# A nanobody interface on archaeal Rpo4

The surface covered by the nanobody comprised the extended N-terminus of the target, the helix that follows it and part of a later helix. It offered exposed backbone for hydrogen bonding and a small hydrophobic patch bordered by charged side chains. The target was Rpo4, a subunit of the archaeal DNA-directed RNA polymerase.

Target sequence: MAKYLTLAEVKDILREENEKRDLNSLQKSALAHAEEFAKLSAEDSRKLVEELMQLDFVDERHAVKIADILPIHPDQVRVLYTKEKIVLPPEDIKKILDIVAKYI

Starting nanobody: EVQLVESGGGLVQAGDSLRLSCTASGRTSSIHRMAWFRQAPGKEREFVSVIVLVLDITDYADSVRGRFSISADSAKNTVYLQMNSLKPEDTAVYYCAVVGLGKATKSTLEEKVTHWGQGTQVTVSS

Numbering is sequential along each chain and follows no antibody scheme. All structures and effects were computed rather than measured, each effect resting on how a predicted interface was rated.

In the starting model, the binder's first complementarity-determining region (CDR1) hydrogen-bonded to the backbone of target Met1 and Ala2. CDR2 covered target Leu5, Ile13 and Leu14 and reached the basic pair Lys20 and Arg21, while CDR3 formed a salt bridge with target Glu19. Each variant was made from, and compared with, the best design so far, called the template.

## The loops along the N-terminus and first helix

I57N/L101Y/A104L ranked worse than the starting design. Binder Ile57 had rested against target Glu17, whereas Leu101 had only grazed target Glu9 and Ala42, and Ala104 target Glu16. The variant could not be placed reliably on the target, so lost hydrophobic packing and added CDR3 bulk both remained possible causes.

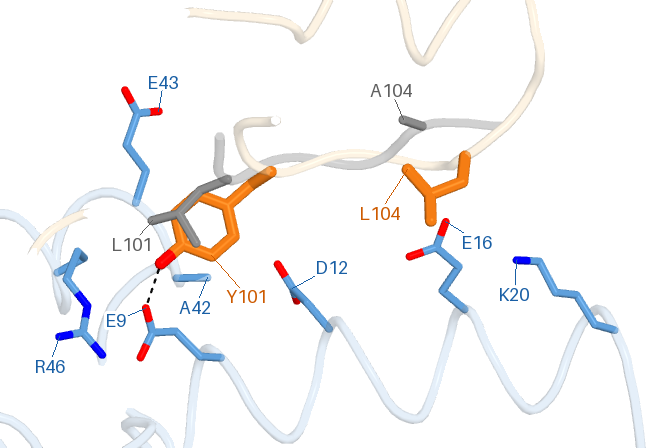
L101Y/A104L near target Glu9, Glu16 and Ala42, with old side chains in gray, new ones in orange and target residues in blue. Throughout, dashed lines are the polar contacts of just the one model drawn; a bond that most other predictions lack is treated as absent in the text.

T28V/I57V/D59S was expected to hurt greatly. In the template, Thr28 made two hydrogen bonds to the backbone of target Met1, one through its own backbone and one through its hydroxyl, and Asp59 paired with target Lys20 and Arg21. The changes removed that hydroxyl and that charge and shortened binder Ile57. No dependable model of the complex emerged to separate these losses.

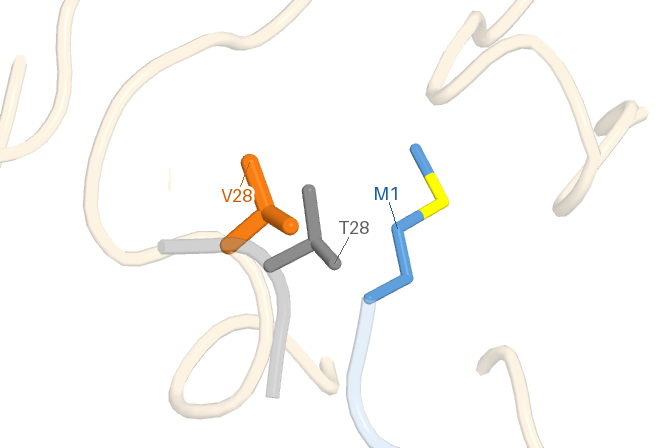
T28V beside target Met1.

S30R/K103Y/A104Y left the ranking about level and was not kept. Binder Arg30 lay against target Arg46 and formed a salt bridge with Glu50, which serine had scarcely reached. Binder Tyr103 exchanged the salt bridge to target Glu19 for packing, and Tyr104 lay against target Glu16 and Lys20, with both tyrosines adding backbone hydrogen bonds. These gains may simply have offset the lost charge pair.

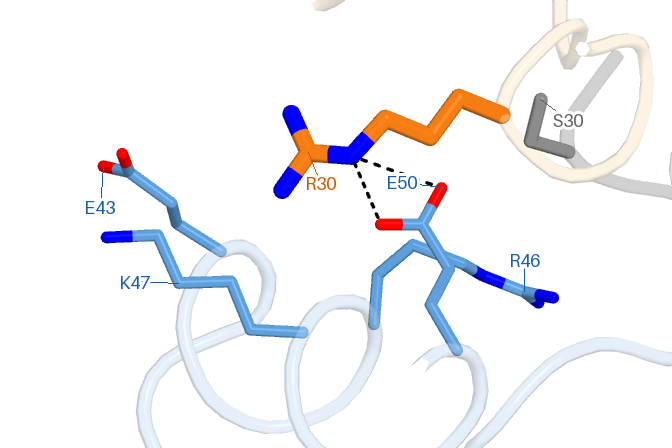
S30R with target Glu43, Arg46, Lys47 and Glu50.

With T28K/I31L/D59S, the design ranked worse. Binder Thr28 and Ile31 had held the backbone of target Met1 and Ala2, and Asp59 had engaged the target's basic pair. The new binding geometry was uncertain, but the changes plausibly weakened polar contacts at both ends of the site.

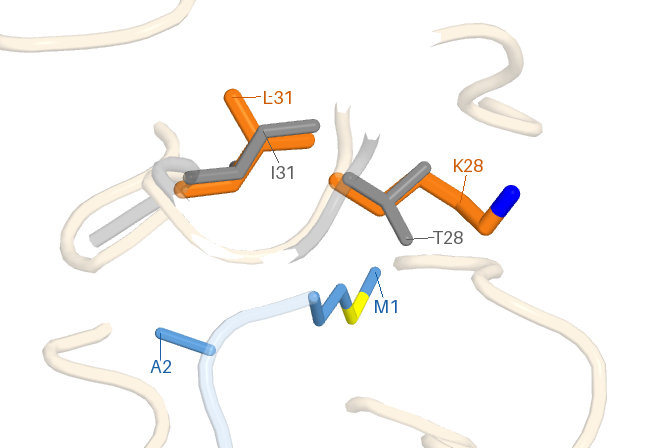
T28K/I31L alongside target Met1 and Ala2.

T28D/I31T/I57V was also expected to hurt. It placed more polar side chains where the binder had met target Met1 and Ala2, and trimmed the one against target Glu17. No trustworthy arrangement was predicted even though binder Asp59 was intact, so the interface could apparently be upset without removing that charge.

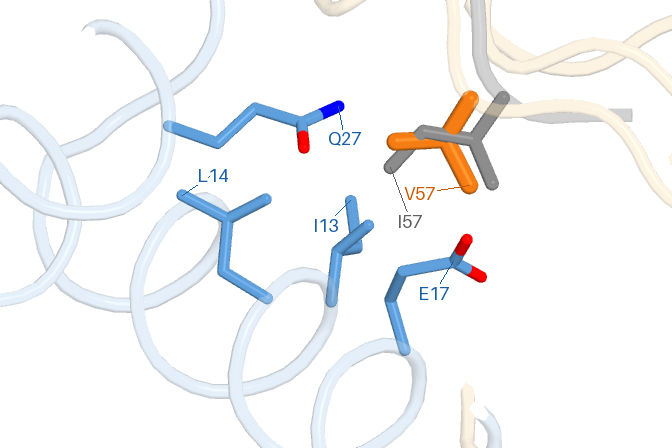
I57V among target Ile13, Leu14, Glu17 and Gln27.

The single change T28W ranked far worse, which isolated binder position 28 as sensitive. Tryptophan lacks the hydroxyl that had bonded to target Met1, and its large ring may be hard to fit where two backbones approach closely. Both explanations were inferences, since the variant had no well-defined placement.

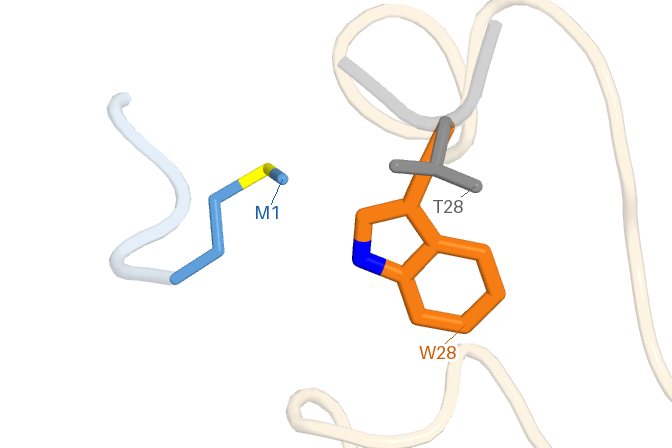
T28W next to target Met1.

T28I/S30Y/I31W ranked worse than the template. It enlarged three CDR1 residues, two that had bonded to target Met1 and Ala2 and one that had skimmed Glu50, and its own contacts could not be assigned. Isoleucine, like valine, retains threonine's branching, which suggested that shape alone was insufficient, although the accompanying changes could also have been responsible.

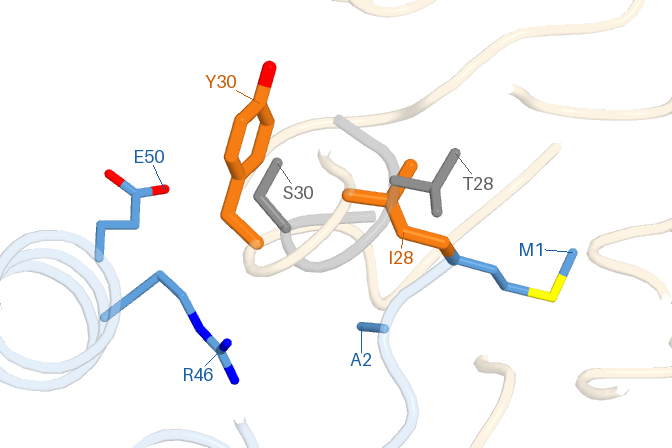
T28I/S30Y with target Met1, Ala2, Arg46 and Glu50.

## The hydrophobic patch and its charged border

V54I/I57K/A104G was expected to hurt. Binder Val54 had lain along target Ala2 through Leu5, Ile57 against Glu17, and Ala104 just within reach of Glu16. Lysine might in principle have paired with target Glu17, but the prediction was too uncertain to show this. Every variant that replaced binder Ile57 ranked worse, though none changed it alone.

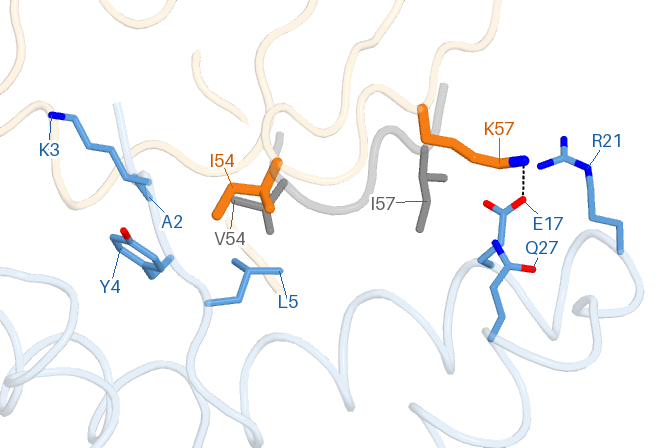
V54I/I57K near target Ala2, Lys3, Tyr4, Leu5 and Glu17.

H32F/K103H made essentially no difference, and the starting design remained the template. Binder Phe32 gave up histidine's hydrogen bonds to target Glu9 and Arg46 and sat on Leu5 and Ile13, while His103 lost the salt bridge to target Glu19. Elsewhere, binder Leu101 met target Ala42 and Val54 left target Tyr4. Hydrophobic packing seemed to compensate for the missing polar contacts.

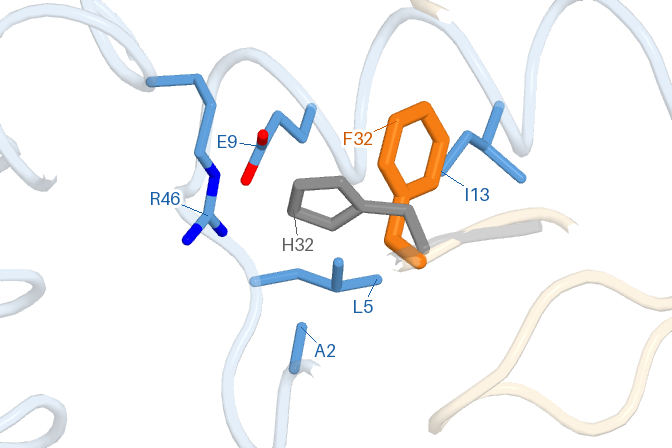
H32F among target Leu5, Glu9, Ile13 and Arg46.

D59E/L109Y ranked better and became the template. Binder Glu59 kept the salt bridge to target Lys20 but not the one to Arg21. Tyr109 hydrogen-bonded to the same lysine, where leucine had made no consistent contact, and so did the backbone of binder Ala104. Binder His32 meanwhile lost its packing against target Ala2. Surrounding the lysine with polar partners probably helped, though neither change was tested separately.

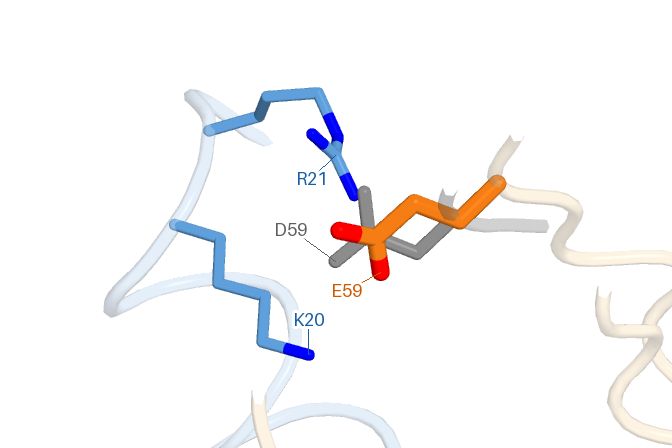
D59E facing target Lys20 and Arg21.

## CDR1 and CDR3 around the first helix

On this template, T28Y/G102H/A104F ranked worse. Binder Tyr28 kept the backbone pairing with target Met1 and leaned against it, but threonine's side-chain hydrogen bond was gone. His102 and Phe104 found no lasting partners, and the backbone bonds from position 104 to target Glu16 and Lys20 disappeared, as did the salt bridge from binder Lys103 to target Glu19. New contacts from binder Glu59 to target Arg21 and from binder Thr105 to target Glu19 apparently did not make up for these losses.

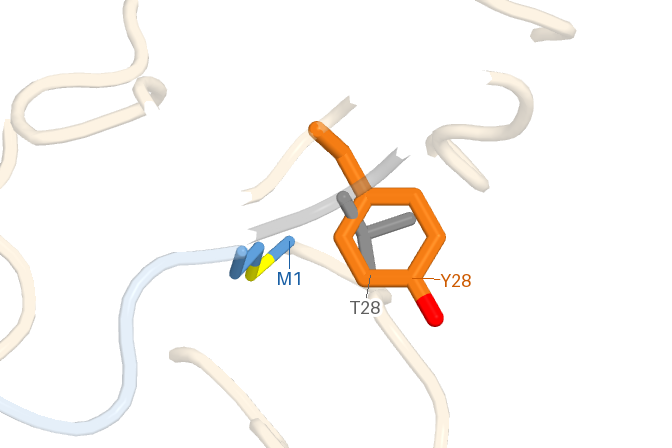
T28Y beside target Met1.

H32F/G102K/K103R was expected to help and was carried forward. Binder Phe32 again covered target Leu5 and Ile13, while neither new basic residue held a steady contact. Salt bridges appeared from binder Glu59 to target Arg21 and from binder Lys112 to target Glu16, although Ala104 lost its bond to target Lys20. Because H32F had earlier been part of a neutral variant, the gain may have depended on these indirect adjustments.

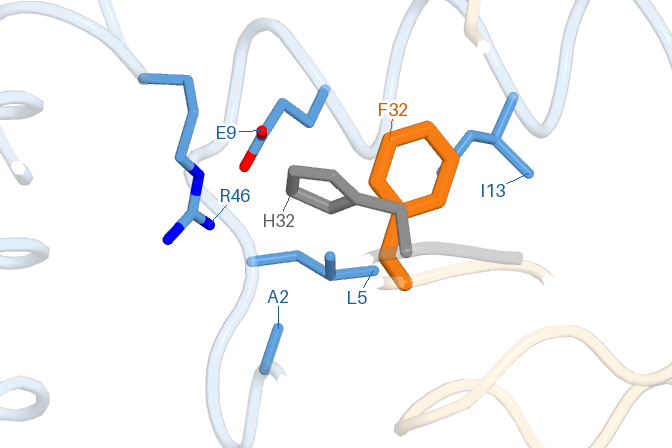
H32F with target Ala2, Leu5, Glu9, Ile13 and Arg46.

F32I/M34V/R103I ranked better and replaced the template. Binder Ile32 stayed on target Leu5 and met Glu9 in place of Ile13. Val34, like the methionine before it, only brushed target Met1, Ile103 had no regular partner, and binder Ser30 lost its packing against target Arg46. The contacts did not explain the improvement, but position 32 evidently did not require a ring.

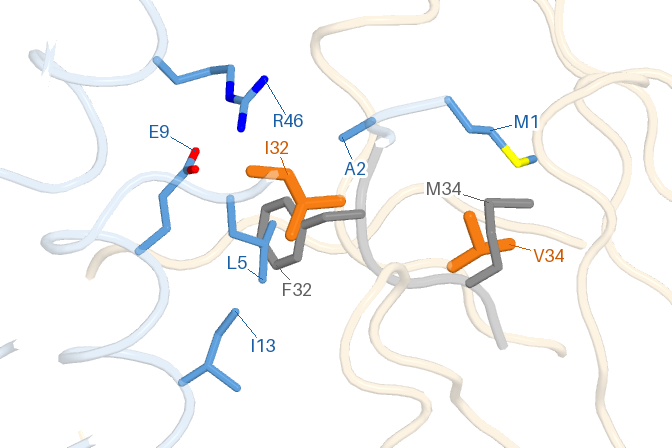
F32I/M34V near target Met1, Leu5, Glu9 and Ile13.

## CDR2 from the N-terminus to the basic pair

L53Y alone was expected to help, and it joined the template. Tyrosine preserved leucine's packing against target Met1 and added a hydrogen bond to the backbone of Ala2. Nearby, binder Leu55 gained contact with target Leu14 as Val54 lost target Tyr4. A ring tipped with a hydroxyl probably suited this site, where a nonpolar side chain adjoined exposed backbone.

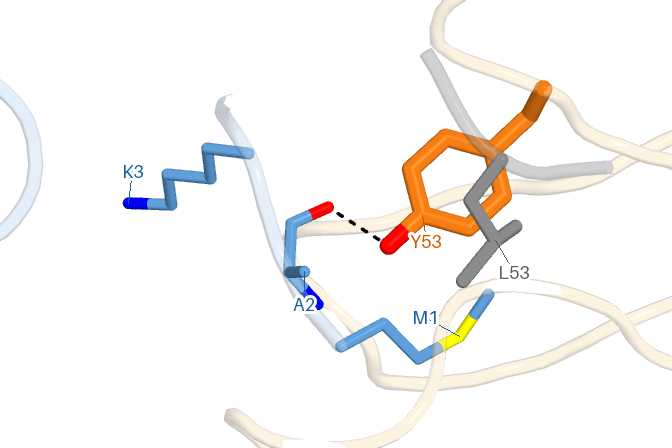
L53Y alongside target Met1, Ala2 and Lys3.

R27H/Y53V ranked worse. Binder Val53 still touched target Met1 but could not make the bond to Ala2, and His27 lost arginine's salt bridge to target Glu50. Binder Leu55 also left target Leu14, while Ser29 gained a hydrogen bond to target Glu50 and Val54 packed against target Ala2. The result agreed with a benefit from tyrosine, although the lost salt bridge may have contributed.

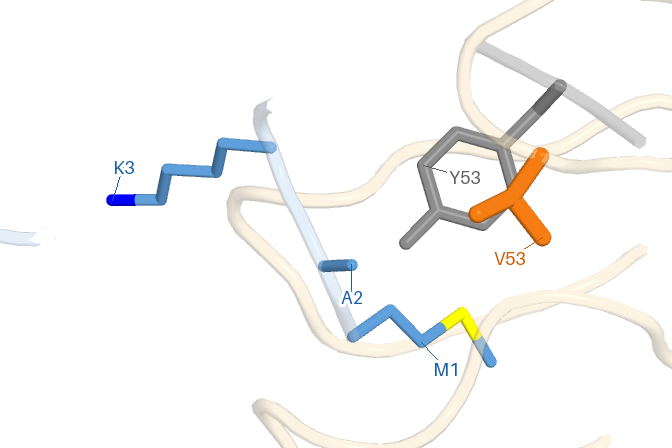
Y53V alongside target Met1, Ala2 and Lys3.

E59Q was expected to hurt. Binder Glu59 had formed salt bridges with target Lys20 and Arg21 despite lying near the like charge of Glu17. Glutamine hydrogen-bonded to target Glu17 and rested against Arg21, but lost both bridges. Since the two side chains are similar in size, attraction to the basic pair appeared to outweigh the nearby repulsion.

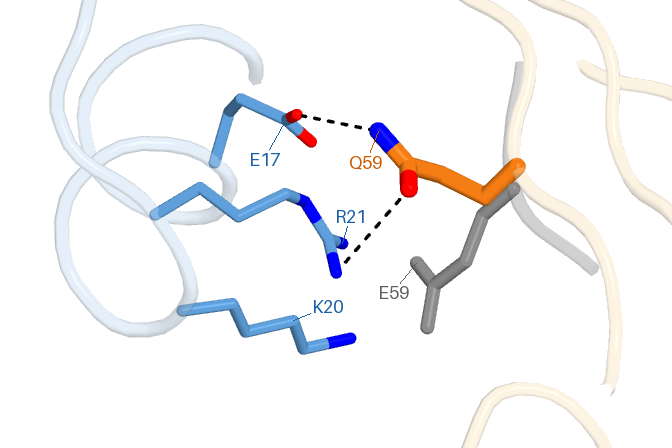
E59Q with target Glu17, Lys20 and Arg21.

## The interface as a whole

The best design was the template established by L53Y. It carried H32I/M34V/L53Y/D59E/G102K/K103I/L109Y, ranked far better than the start and had a confidently predicted interface.

Final nanobody: EVQLVESGGGLVQAGDSLRLSCTASGRTSSIIRVAWFRQAPGKEREFVSVIVYVLDITEYADSVRGRFSISADSAKNTVYLQMNSLKPEDTAVYYCAVVGLKIATKSTYEEKVTHWGQGTQVTVSS

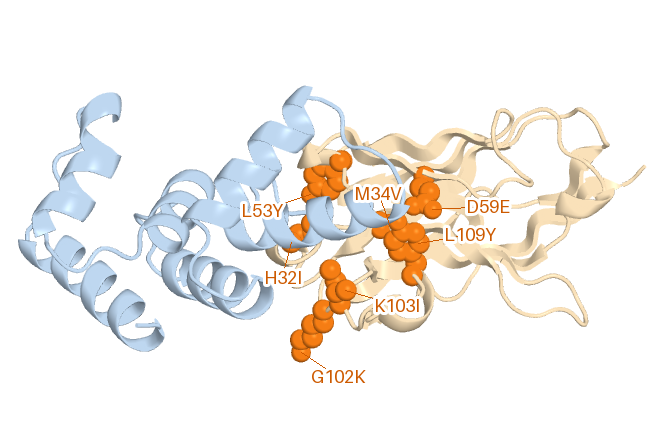
The final complex, with the target in pale blue, the binder in pale orange and side chains that differ from the start as orange spheres.

At the target's N-terminus, the predictions favored backbone pairing through binder Thr28 and Ile31, together with a tyrosine at 53 that could both pack and hydrogen-bond. Over target Leu5, Ile13 and Leu14, they favored nonpolar binder side chains at 32, 52, 54, 55 and 101, with Ile57 alongside, although several of these roles rested on modelled contacts alone. The target's basic pair was best served by an acid at binder position 59, accompanied by Tyr109. At the acidic border, the final model paired binder Arg27 with target Glu50, Arg33 and Lys112 with target Glu16, and Lys102 with target Glu43, though that last contact had not been steady when the lysine was introduced.

The predictions argued against neutralizing position 59 and, less directly, against replacing Ile57. They also disfavored every variant that replaced Thr28, although its hydroxyl bond was absent from the final model and may not be the whole reason. Added bulk was no general remedy, and the larger aromatic side chains that were retained each supplied a hydrogen bond to the target.